# Fitting a nanobody to an RHS repeat protein

The target is an RHS repeat domain-containing protein from Pseudomonas aeruginosa, and the sequence used here may be just one domain of it.

Target sequence: GNLTQDRAARKLAYDAQGRLQSVSLDGQQVAEYRYNALGQRIVKLTPESVTTYLYGPDGQLLGEAEHDGSGRKLRARYYLWLDLSLIHIS

The binder is a nanobody (VHH) of 121 residues.

Starting sequence: QVQLQESGGGLVQAGGSLRLSCAASRSNSIGGKTNWYRQPPGMQRELVATINYFGRTDYADSVKGRFTISRDRARNTVYLQMNSLKPEDTGVYYCNAVFVELEGLKVGEYWGQGTQVTVSS

Predicted starting complex, target first:
Amino acid sequence: GNLTQDRAARKLAYDAQGRLQSVSLDGQQVAEYRYNALGQRIVKLTPESVTTYLYGPDGQLLGEAEHDGSGRKLRARYYLWLDLSLIHIS
Amino acid sequence: QVQLQESGGGLVQAGGSLRLSCAASRSNSIGGKTNWYRQPPGMQRELVATINYFGRTDYADSVKGRFTISRDRARNTVYLQMNSLKPEDTGVYYCNAVFVELEGLKVGEYWGQGTQVTVSS
């Protein structure tokens, strides 16, 4: 069989609450994360972009927005959470 | 809201050095990319140096080897060390930064007021 080379080492660092704080690849930090008081991720930073995360009052993820290093919005995603009930059966 | 305050400009003889500072307010925000621009007399504003959140730097060819951009994360301040200054480095220097305001999660671009650098022959 063929010998497959392993990939570059990836290292993960965690905060005091055990949440992922940063990611490094070959000794270079490539991502950093921030969380709100409820432990939900609100910011992801990379060398090229900043992503923010929006949550509803019940904790559901409502959206994500990604901006480049100059603050220009690259993309946004919004999530529709449906509580499918047969409310109109009368 | 984030505010940027520039300092360190002044009059210096050719061959001299200056260190500019760009201090961000300590509001509930985190910084992204920070840039230094300059506007020479009667000319358009031009990019001089850039540092991203993770410390990667880039420089205009005209200043490579003479200028150094750096960040003090604890003081939320970005510096531009300018060595071997030349009369053509004369201009108003502006800092520009992208911040995430954690209240409301808004990403914004901010500019300082500018600081004058004058290099005499």

Every structure and outcome here is a computational prediction, not a measurement. Numbering runs sequentially along each chain and follows no antibody scheme.

The site spans several strands and the loops beside them. On the target's strands, I42, V43, L45 and V50 offer nonpolar surface, while E32 and R34 supply opposite charges. The loops contribute P47, E48 and the stretch from D68 to G71. Each variant is built on the best design so far, called the reference, and is judged against it.

## CDR1 and the target's G69 loop

The first variant is G31L, in CDR1, where the binder's glycine has no consistent contact with the target. When G31L is modeled, the complex is stabilized, so this variant becomes the reference. The leucine has no consistent contact either, though the binder's framework residue R73 gains a hydrogen bond to target Q29. Leucine allows fewer backbone shapes than glycine and might steady the loop, but its contacts do not explain the gain.

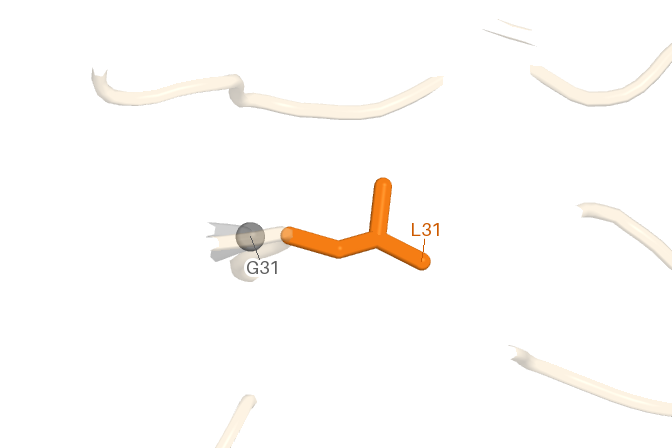
G31L, with no target residue near enough to draw; in the close-ups, old side chains are gray, new ones orange and target residues blue. Throughout, dashed lines are the polar contacts of just the one model drawn; the text follows the consensus of the predictions, so the two can differ.

K33R replaces a CDR1 lysine that rests against target G69. With arginine in place, the binder is expected to bind about as well, and the reference stands. Arginine leans on the same glycine, so the two long, positive side chains seem interchangeable here.

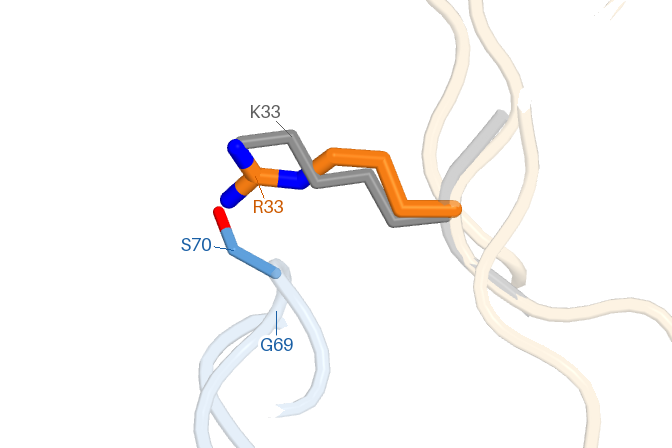
K33R beside target G69 and S70.

## CDR2 and CDR3 along the strands

N52L/F54N alters two CDR2 residues. The binder's N52 only grazes target P47, while its F54 lies across target Q29 to E32 and L45 to P47. For this variant, predicted affinity declines. L52 still only grazes P47, and N54 keeps P47 alone. The binder's Y53 picks up target T46 and P47 but loses its hydrogen bonds to E32 and R34, and the bond from binder R73 disappears too. Losing the ring is a likely cause, though the pair cannot establish that.

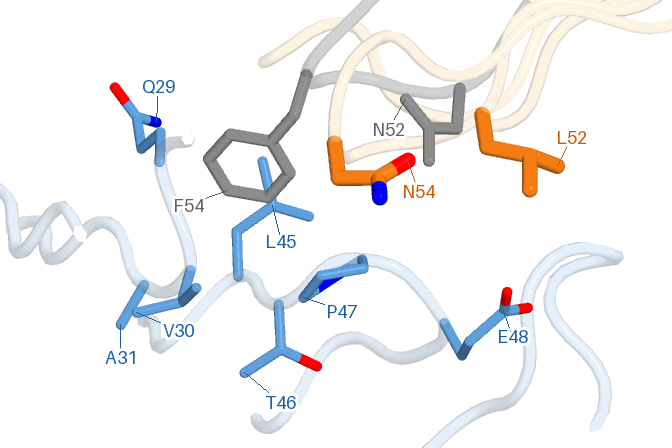
N52L/F54N among target Q29 to A31 and L45 to E48.

V100L lengthens a CDR3 valine that sits against target V50. In the model, the complex is destabilized. The leucine meets target V43 instead of V50. Both side chains are nonpolar, which suggests that shape matters here and that the compact valine fits better.

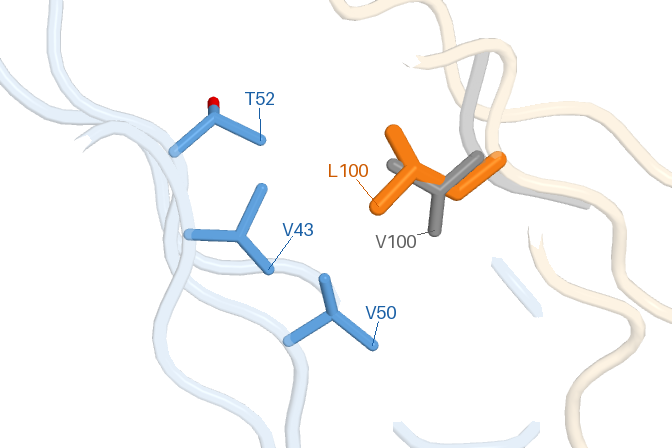
V100L near target V43, V50 and T52.

F54S changes only the binder's phenylalanine, the ring spanning the target's Q29 and L45 strands. With serine in place, the binder is predicted to bind far worse. S54 touches target Q29 and P47 and forms a backbone-to-backbone hydrogen bond with Q29. Elsewhere, binder V100 gains target V43, but binder K33 leaves G69 and binder Y53 loses its bond to R34. The new hydrogen bond apparently cannot make up for the surface the ring covered.

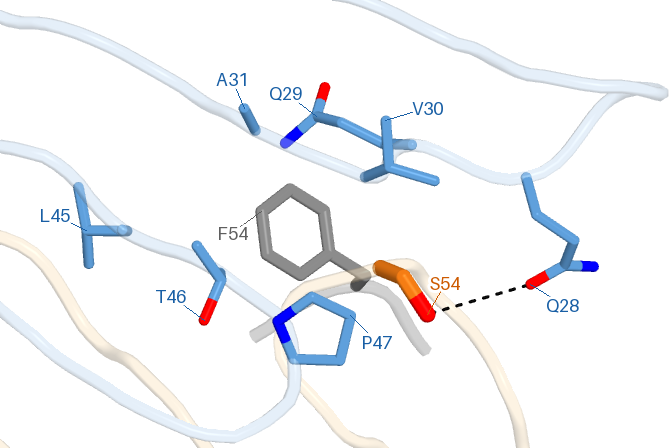
F54S with target Q28 to A31 and L45 to P47.

F54N trades the same broad ring contact for asparagine, this time without N52L. Predicted affinity falls steeply. N54 touches only target P47, and although binder V100 again gains V43, binder Y53 and R73 lose their bonds to target R34 and Q29. In this reference, a small polar residue seems a poor substitute for the ring. The drop is milder with N52L present, for reasons the contacts leave unclear.

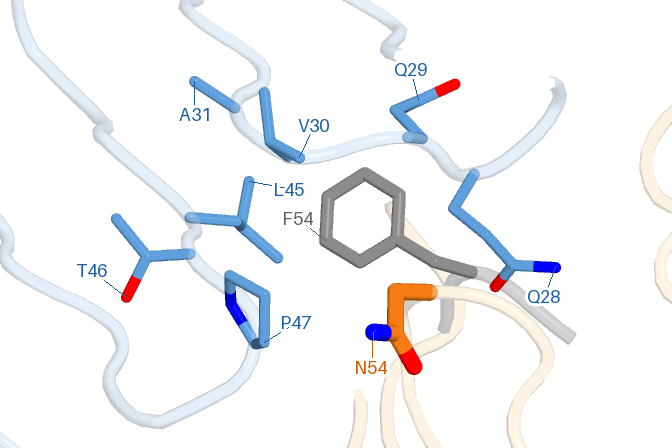
F54N with target Q28 to A31 and L45 to P47.

R56Y replaces a CDR2 arginine that has no lasting contact with the target. When it is modeled, the complex is essentially unaffected, and the reference remains the G31L design. The tyrosine reaches target Q28 and P47, but added contact at this edge of the site appears to be worth little.

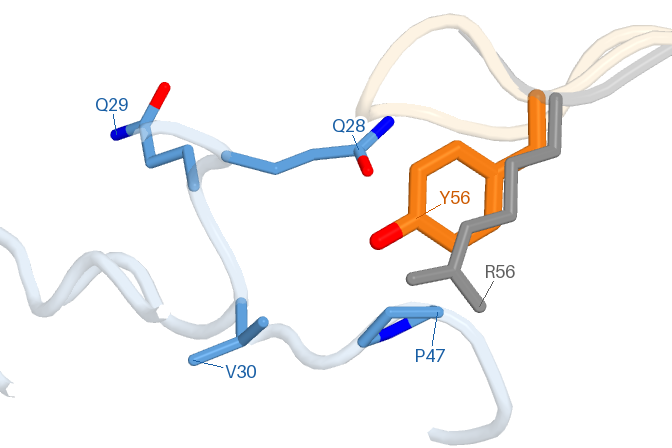
R56Y near target Q28 to V30 and P47.

## The surface around target V50 and G69

G32Y puts a large side chain in CDR1, in place of a glycine with no regular target contact. With G32Y in place, the binder is expected to bind better, and the new reference is G31L/G32Y. The tyrosine lies against target L45, T46, S49, V50 and G69 and hydrogen bonds to the backbone of T46, P47 and S49.

Tyrosine plausibly suits this spot because its ring can cover nonpolar surface while its hydroxyl pairs with exposed backbone. Binder R56 and V100 also gain target P47 and V43, respectively. The predicted gain comes even though binder R73 loses its links to target Q29 and E32, and binder V98 leaves G71.

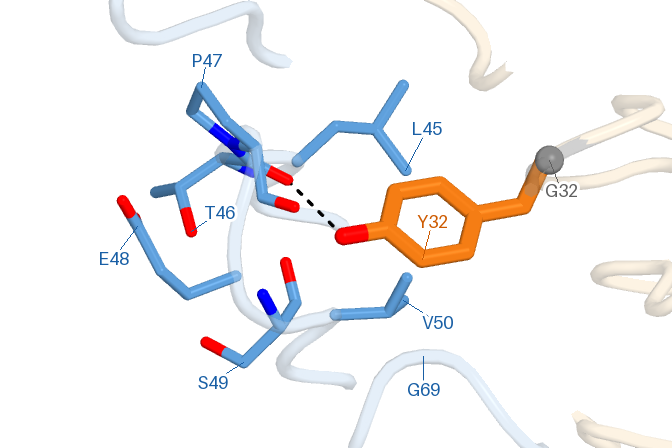
G32Y with target L45 to V50 and G69.

V98Y enlarges a CDR3 valine that now contacts target S70. For this variant, computed affinity declines. The tyrosine touches target G69 and G71 instead. Binder N52 gains a bond to the target's P47 backbone and binder R73 recovers Q29 and E32, while binder R56 loses P47. The ring may be too bulky beside this loop, though the contacts give no clear cause.

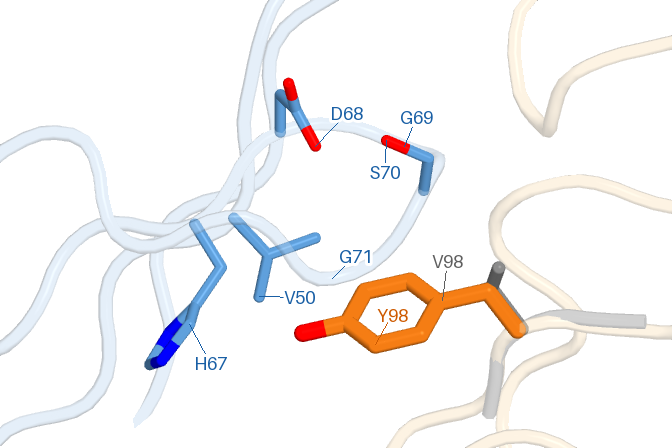
V98Y beside target V50 and H67 to G71.

## The target's charged pair and nearby strands

Y53E replaces the binder's CDR2 tyrosine, which hydrogen bonds to target E32 and R34 and rests against E32 and L45. Modeling it gives a less stable complex. The glutamate forms a salt bridge with R34, but it also sits close to the like-charged E32 and no longer reaches L45. Binder R73 gains a salt bridge to E32, and binder K33 loses G69. Repulsion probably offsets the attraction, whereas neutral tyrosine can bond to both charges.

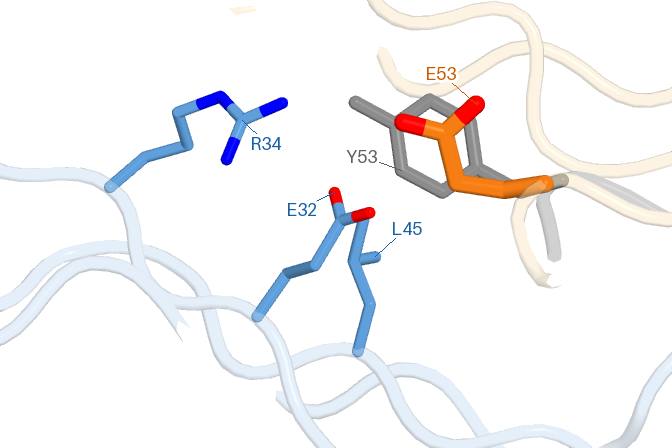
Y53E facing target E32, R34 and L45.

R56E reverses the charge of a binder residue that, in this reference, touches target P47 and hydrogen bonds to the Q29 backbone. With glutamate there, predicted binding is about the same, so it is not adopted. E56 only brushes P47, while binder V98 and V107 gain target G71 and V50. Together with R56Y, this suggests a tolerant position.

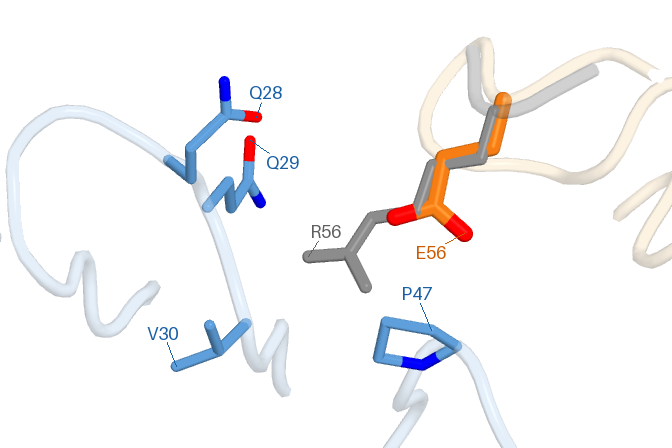
R56E near target Q28 to V30 and P47.

V100G removes a CDR3 side chain that now contacts both target V43 and V50. Predicted affinity drops sharply. Glycine scarcely reaches V50, binder L105 loses target I42 and T52, and binder V98 loses S70. New contacts from binder I30, N52 and L102 evidently do not compensate. The valine likely both covers nonpolar surface and holds CDR3 in position.

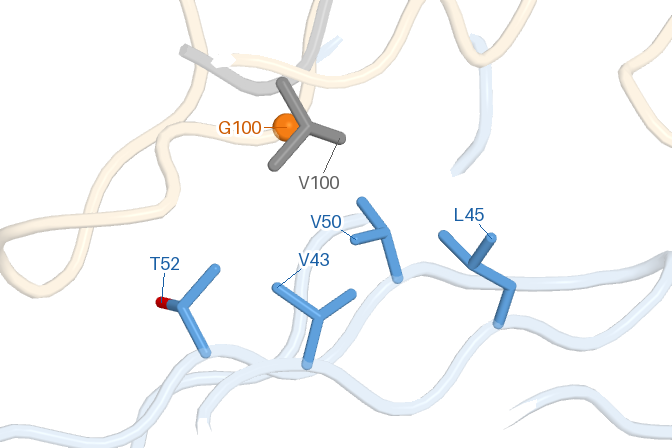
V100G near target V43, L45, V50 and T52.

Y53N/F54N replaces both CDR2 rings: the binder's Y53, bonded to target E32 and R34, and its F54, spread over target Q29 to A31 and L45 to P47. When the pair is modeled, the complex is about as stable as before, and the reference stays. N53 makes only glancing contacts, and N54 touches target Q29 and bonds to its backbone. Binder R73 gains a salt bridge to E32 but approaches the like-charged R34.

This is surprising after F54N alone, and the contacts do not account for it. Binder Y32, absent then, may now carry more of the interface, or the two asparagines may work differently together.

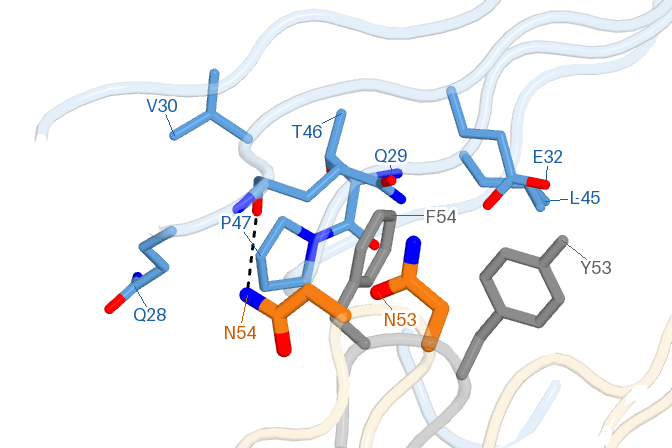
Y53N/F54N with target Q28 to V30, E32 and L45 to P47.

I30E/Y53W changes the binder's CDR1 isoleucine, which contacts target R34 and L45, and the CDR2 tyrosine bonded to target E32 and R34. With both in place, the binder is expected to bind worse. E30 forms a salt bridge with R34 but gives up L45. W53 keeps L45 and the bond to E32 but lacks the bond to R34. Either loss could matter, and the pair cannot separate them.

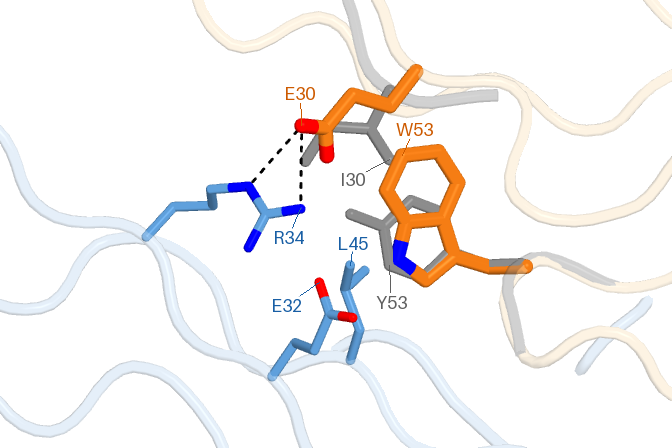
I30E/Y53W facing target E32, R34 and L45.

I30L swaps that same isoleucine, against target R34 and L45, for its isomer. Predicted affinity holds steady, and isoleucine is kept. Leucine makes the same contacts, while binder R73 and V98 gain target E32 and G71. Either branched nonpolar side chain seems to serve.

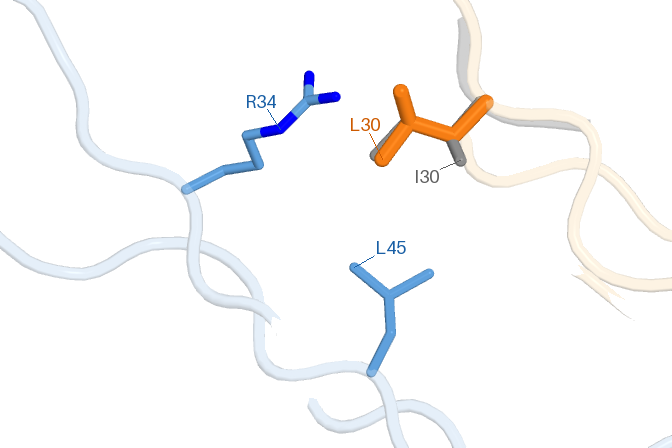
I30L beside target R34 and L45.

## Both sides of target P47, and the G69 loop

Y32K/F54Y changes the binder's Y32, which lies along target L45 to V50 and G69, and its F54, which covers target Q29 to A31 and L45 to P47. In the model, the complex is greatly destabilized. No reliable placement of the binder emerges, so there are no new contacts to read. Lysine may be a poor match for the surface Y32 covered, but the extra hydroxyl at binder position 54 could also be responsible.

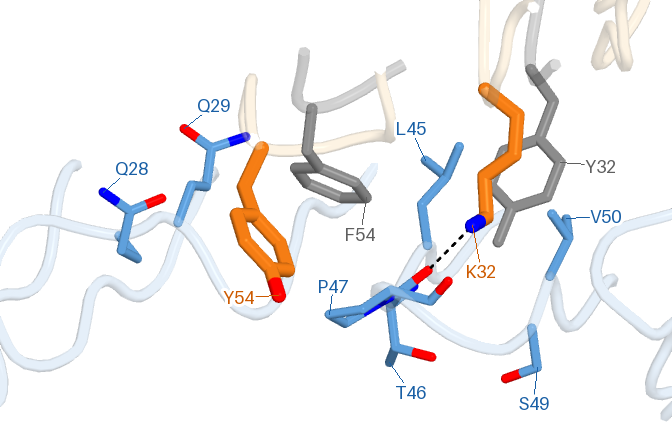
Y32K/F54Y with target Q28, Q29, L45 to P47, S49 and V50.

K33T/F99I replaces the CDR1 lysine resting on target G69 and a CDR3 phenylalanine with no consistent target contact. With this pair in place, the binder is predicted to bind better, and it becomes the reference. T33 hydrogen bonds to the G69 backbone, while I99 also stays clear of the target. Binder R73 regains target Q29 and E32, and binder V98 regains G71. Binder Y32 loses its side contact with T46 and its bond to P47, and binder Y53 leaves L45. A short polar residue may suit the exposed glycine backbone, but F99I could act indirectly, so neither gets sole credit.

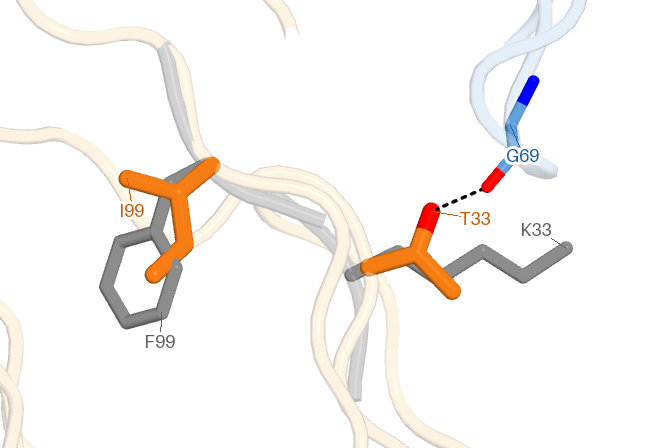
K33T/F99I with target G69.

## The assembled complex

The best design overall is G31L/G32Y/K33T/F99I. It is predicted to bind far better than the starting nanobody, and its interface is modeled with confidence.

Final sequence: QVQLQESGGGLVQAGGSLRLSCAASRSNSILYTTNWYRQPPGMQRELVATINYFGRTDYADSVKGRFTISRDRARNTVYLQMNSLKPEDTGVYYCNAVIVELEGLKVGEYWGQGTQVTVSS

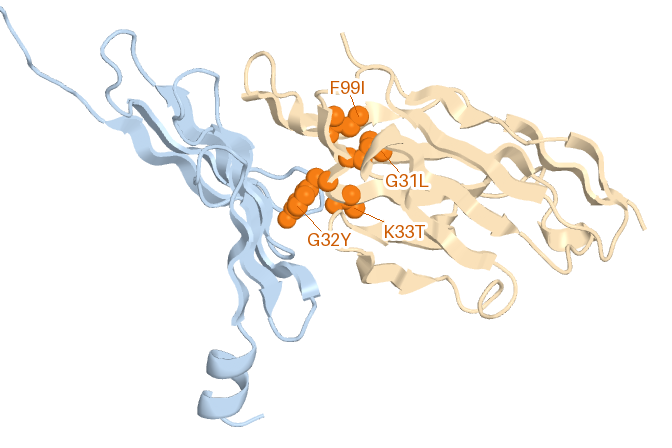
The whole final complex, with the target pale blue, the binder pale orange and side chains that differ from the start as orange spheres.

## What this target wants from a binder

The predictions favor covering the target's nonpolar surface while hydrogen bonding to its exposed backbone. Binder Y32 does both, lying against target L45 and V50 and bonding to T46 and S49. At binder position 100, valine against target V43 and V50 is favored over both leucine and glycine. Phenylalanine is the safest choice at binder position 54, although Y53N/F54N shows that it can be dispensable in some settings.

Facing target E32 and R34, the models favor neutral hydrogen bonding from binder Y53, with isoleucine or leucine at binder position 30. Near the target's G69 loop, they favor valine at binder position 98 and threonine at 33, the latter tested only with I99. Leucine at binder position 31 helps without direct contact, and position 56 tolerates very different side chains. Binder R73, L105 and V107 complete the interface but are never varied.

The predictions argue against shrinking binder F54 on its own, adding a ring at binder position 98, or combining Y32K with F54Y. They also discourage reaching for target R34 with glutamate, since both variants that do so form the salt bridge and still fare worse.